Client: The target is 5-hydroxyisourate hydrolase from Saccharomycetales. Its site is a patch of strands and neighbouring loops, including the chain's C-terminal tail.

Target: MTARPPITCHVLDTAKGKPAQNVEISLYKKTSDFELIGTSSTNSDGRVPSWNIDSSAPVLQATNGSWTLETGIYRLDFNIDNYYGSQPHFFPSVSIHFEVTDPSQHYHVPLLLSPFSYSTYRGS

Starting minibinder, 89 residues: SYVLDFDLYVDDDEEFEMGLLRVVREIQEARAKHKSIDVTITLYSRSPAHLRLLGAVMGIIAGRRRARARKAGQRLRIRLILVDASSLQ

Consultant: The binder meets that site with two helices, mainly helix 1. Every structure and binding effect here is computed by a predictive model, not measured. Each variant is compared with the working design, meaning the best so far.

Client: Consider D13L+L53W. Does it raise, lower, or preserve binding?

Consultant: It lowers predicted binding sharply. On helix 1, Leu13 loses the hydrogen bonds Asp13 makes to target Ser124. On helix 2, Leu53 rests against target Leu112 and Tyr121, whereas the bulkier Trp53 only grazes Arg122 and Gly123. Either change could be responsible.

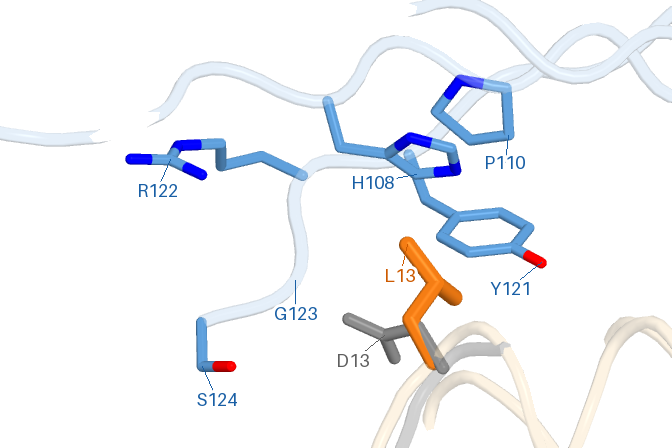
D13L beside target His108, Tyr121, Gly123 and Ser124, with the old side chain gray, the new one orange and target residues blue. The close-ups each come from a single predicted structure, whose polar contacts are dashed; the discussion ignores those that don't recur across predictions.

Client: Say whether E14D raises binding.

Consultant: It does in the prediction, and this becomes the working design. On helix 1, Asp14 keeps the salt bridge from Glu14 to target Arg47 but drops a hydrogen bond to His108. The shorter acid may hold that charge pair with less flexibility to lose.

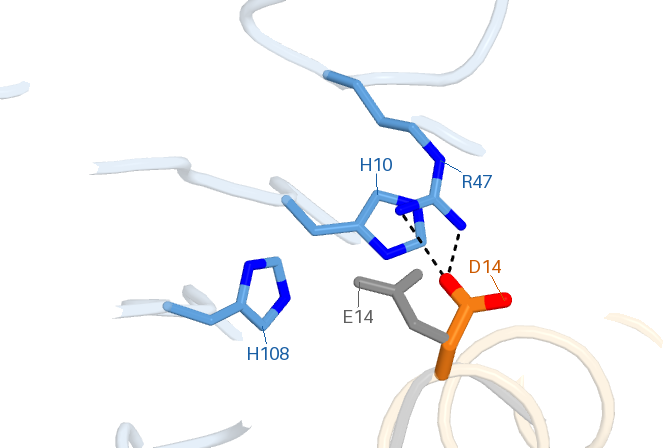
E14D with target His10, Arg47 and His108.

Client: Does L21Y make this binder stickier?

Consultant: No, it is predicted to be far less sticky. Leu21, on helix 1, nestles among target Leu12, Gly17, Lys18 and Pro19. With tyrosine, the binder cannot be placed reliably, perhaps because the ring is too large for that spot.

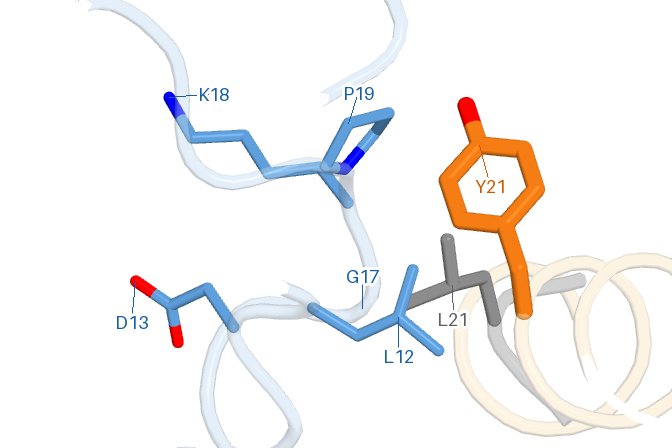
L21Y with target Leu12, Gly17, Lys18 and Pro19.

Client: Which direction does affinity move with E17I?

Consultant: Steeply downward, as modelled. Glu17, on helix 1, hydrogen-bonds to target His10, His108 and Tyr121. An isoleucine side chain can make none of those bonds, which probably explains why no dependable bound arrangement emerges.

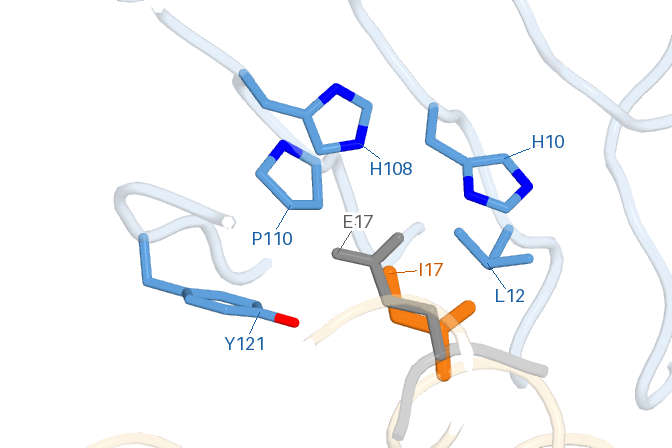
E17I with target His10, His108 and Tyr121.

Client: Should I expect L53Y+V57S to boost binding?

Consultant: No, expect a decline. Tyr53 keeps leucine's partners and adds a hydrogen bond to target Ser119. However, Ser57 on helix 2 loses valine's contact with target Thr14, and binder Leu20 parts from target Leu112. The lost packing may outweigh the new bond.

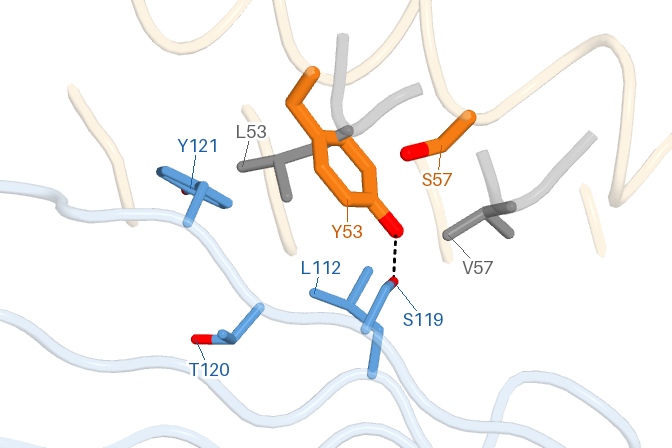
L53Y+V57S with target Leu112, Ser119 and Tyr121, the old binder overlaid on the new pose.

Client: Consider L20F. Does it raise, lower, or preserve binding?

Consultant: It lowers computed binding. On helix 1, Phe20 retains leucine's contact with target Leu112 and also reaches Thr14, while binder Val57 loses its hold on that threonine. Other contacts appear too, so the ring may shift the interface without improving its fit.

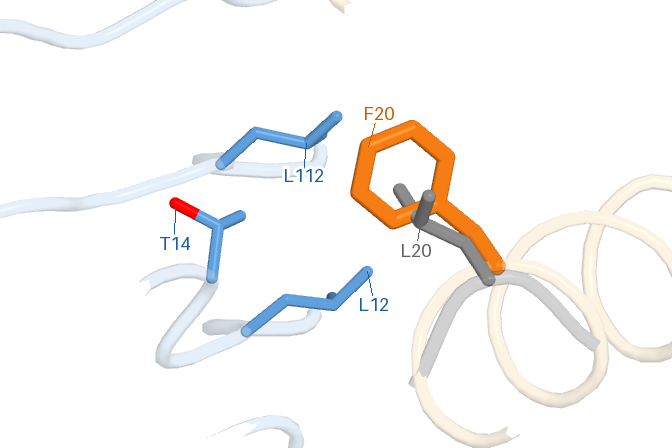
L20F with target Leu12, Thr14 and Leu112.

Client: Say whether D13N raises binding.

Consultant: It doesn't; predicted binding is flat, so Asp13 stays. Asn13 still lies against target Tyr121 and Gly123 but loses both hydrogen bonds to Ser124. Neither those bonds nor the charge seems essential.

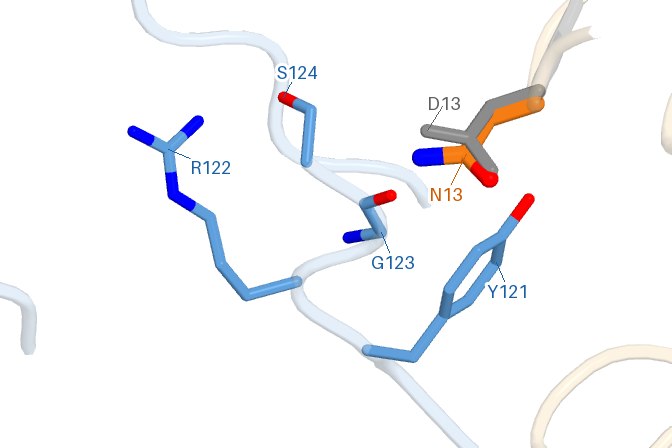
D13N with target Tyr121, Gly123 and Ser124.

Client: Does L21M+I60V make the binder stickier?

Consultant: No, less sticky in the model. Met21 keeps three of leucine's partners but misses target Pro19. On helix 2, Val60 only brushes target Ser114 and Ser117, as Ile60 does. That makes position 21 the likelier cause, though the changes aren't separated.

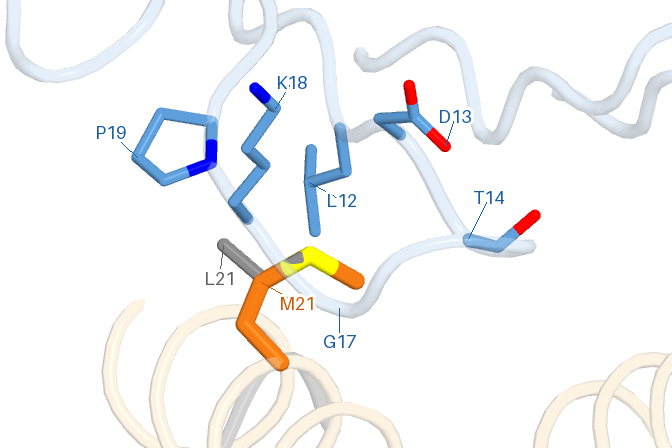
L21M with target Leu12, Gly17, Lys18 and Pro19.

Client: Which direction does affinity move with Q28V?

Consultant: Nowhere much, by prediction, and Gln28 stays. This helix 1 glutamine hydrogen-bonds to the backbone of target Ala15, which valine merely skims. The bond apparently adds little, perhaps because water competes for it.

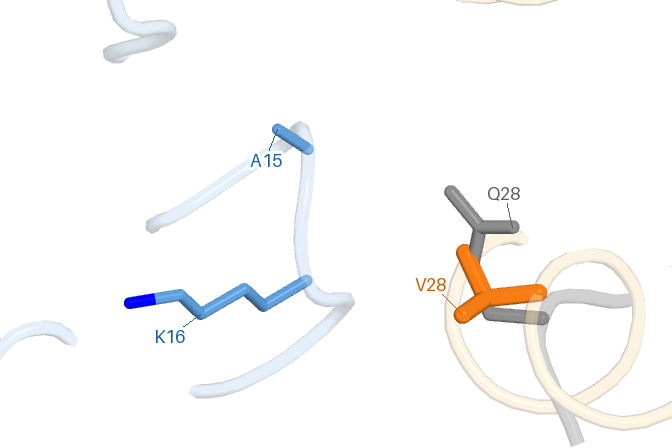
Q28V with target Ala15 and Lys16.

Client: Should I expect F16L+V24I to boost binding?

Consultant: No, expect a decline. Both helix 1 positions gain contact: Leu16 meets target Tyr121 more fully than Phe16, and Ile24 adds target Thr14 to valine's Gly17. But binder Glu17 loses its hydrogen bond to target Tyr121 and its contact with Pro110, while pairing with Arg47. Disturbing that network may be the cost.

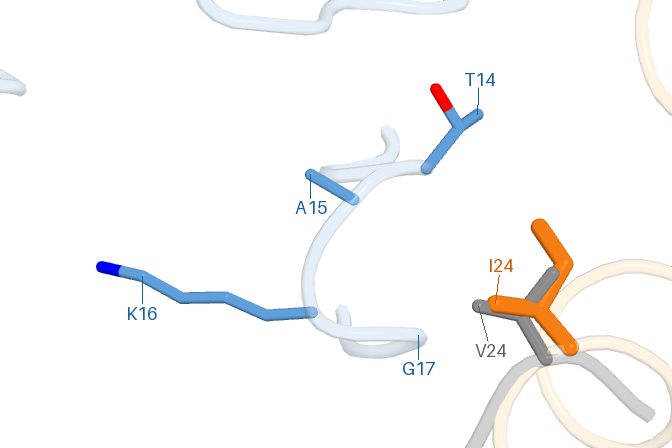
V24I with target Thr14 and Gly17.

Client: Consider V24L+L53Y. Does it raise, lower, or preserve binding?

Consultant: It lowers modelled binding. Leu24 trades target Gly17 for Thr14. Tyr53 again bonds to target Ser119, and binder Leu20 again loses target Leu112. The repetition suggests that tyrosine here unsettles nearby packing, although neither variant tests it alone.

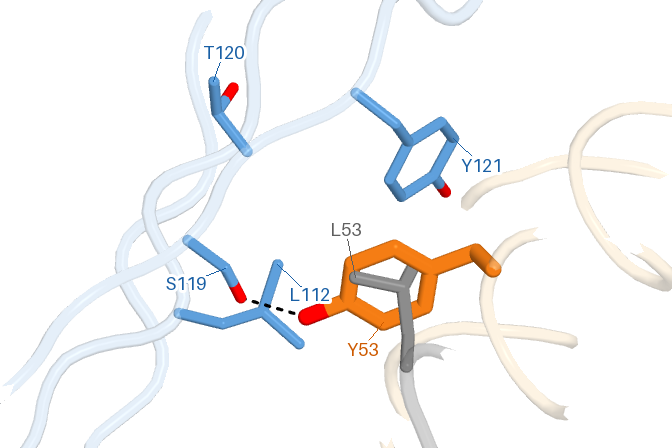
L53Y with target Leu112, Ser119 and Tyr121.

Client: Say whether M18D raises binding.

Consultant: It does, as predicted, and joins E14D in the working design. Met18, on helix 1, hardly reaches target His10 and Arg47, whereas Asp18 forms a salt bridge with that arginine. Binder Asp14 and Asp18 sit a helical turn apart, which likely suits sharing one positive partner.

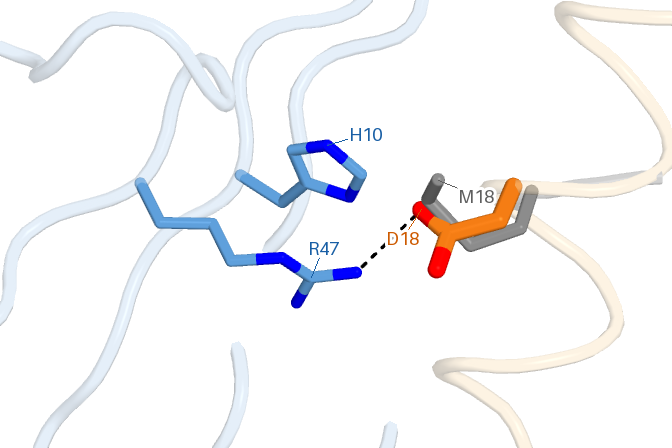
M18D with target His10 and Arg47.

Client: Does V24S make the binder stickier?

Consultant: No, expect it to be less sticky. Val24 sits against target Gly17, while the smaller, polar serine makes only glancing contact there and at Thr14. Valine probably covers the backbone of that glycine better.

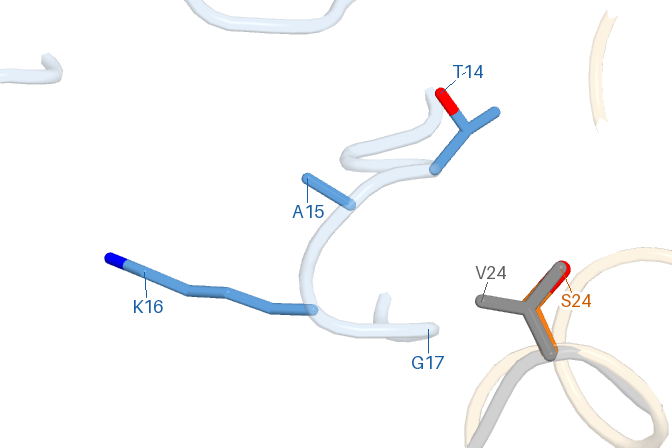
V24S with target Thr14 and Gly17.

Client: Which direction does affinity move with D14E+L21I?

Consultant: Downward, in the prediction. Glu14 pairs with target Arg4 as well as Arg47, but undoes an earlier favorable change. Ile21 gains target Thr14 and, like methionine, loses Pro19. Both changes may contribute.

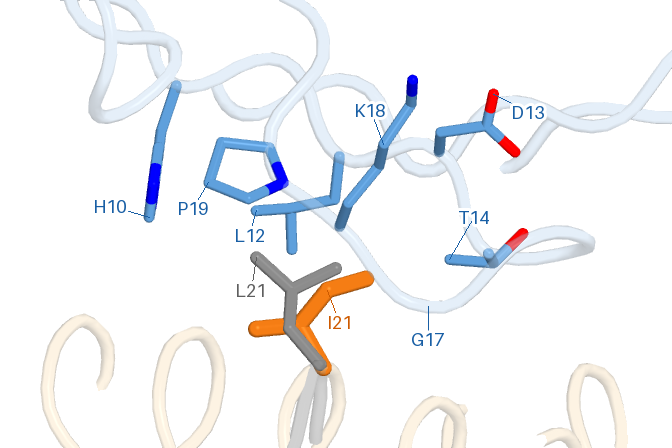
L21I with target Leu12, Thr14, Gly17 and Pro19.

Client: Should I expect L54Y+R65L to boost binding?

Consultant: Yes, a boost is predicted, and both helix 2 changes enter the working design. Leu54 has no lasting target contact, but Tyr54 leans on target Tyr121, as binder Phe16 and Glu17 now do. Binder Leu53 loses target Leu112. Position 65 stays clear of the target with either residue. Aromatic packing is a plausible explanation, but neither change is tested alone.

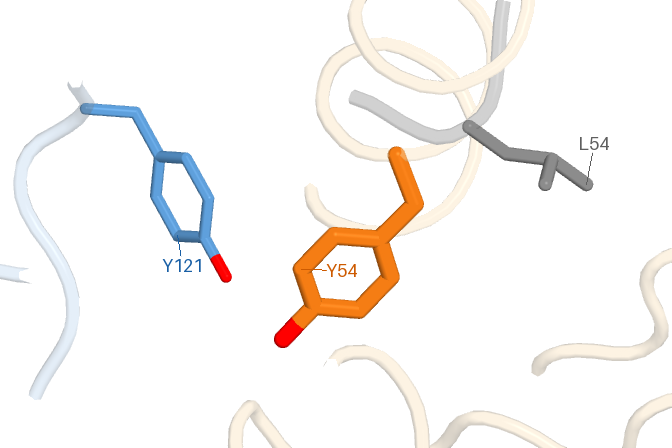
L54Y with target Tyr121, the old binder overlaid on the new pose.

Client: Consider R64N. Does it raise, lower, or preserve binding?

Consultant: It roughly preserves predicted binding, and Arg64 stays. This helix 2 arginine hydrogen-bonds to target Ser117, which the shorter asparagine scarcely reaches. That bond looks dispensable.

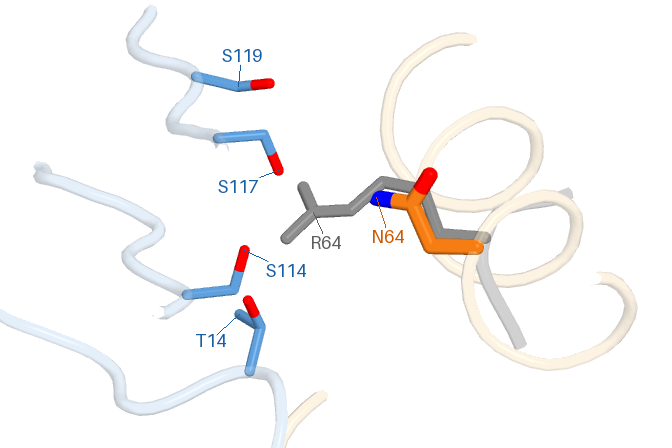
R64N with target Ser114, Ser117 and Ser119.

Client: Which design comes out best overall?

Consultant: The one carrying E14D+M18D+L54Y+R65L. Its predicted binding is far better than the starting design's, and its interface is modelled with confidence.

Final design: SYVLDFDLYVDDDDEFEDGLLRVVREIQEARAKHKSIDVTITLYSRSPAHLRLYGAVMGIIAGRLRARARKAGQRLRIRLILVDASSLQ

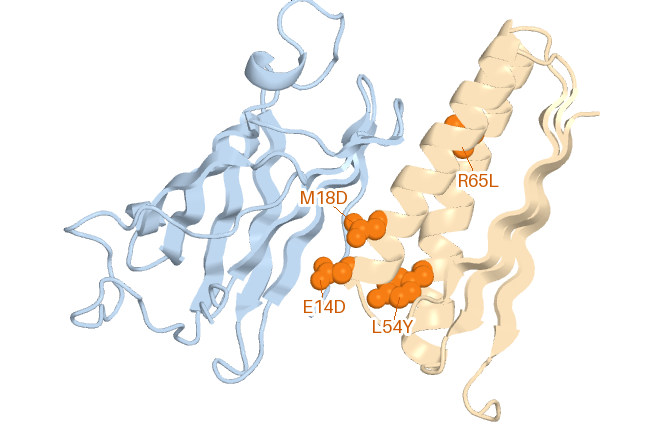
The whole final complex, with the target pale blue, the binder pale orange and side chains that differ from the start as orange spheres.

Client: So what does this target want from a binder?

Consultant: The predictions favor an acidic patch on helix 1: Glu17 to bond with target His10, His108 and Tyr121, and aspartates at 14 and 18 to share target Arg47. Beside it they favor closely fitted nonpolar side chains, with Leu21 spanning target Leu12 and Pro19, Leu20 against target Leu112, and Val24 over target Gly17. On helix 2, they favor Leu53 and Tyr54 around target Tyr121, with the caveat that Tyr54 is only assessed alongside Leu65.

They argue against a nonpolar replacement for binder Glu17, aromatic rings at 20 or 21, and serine at 24. Variants with larger residues at 24 or 53, or other nonpolar shapes at 21, also fare worse, though always with a second change present. The hydrogen bonds from binder positions 13, 28 and 64 appear optional, and extra contacts alone are no guarantee of better predicted binding.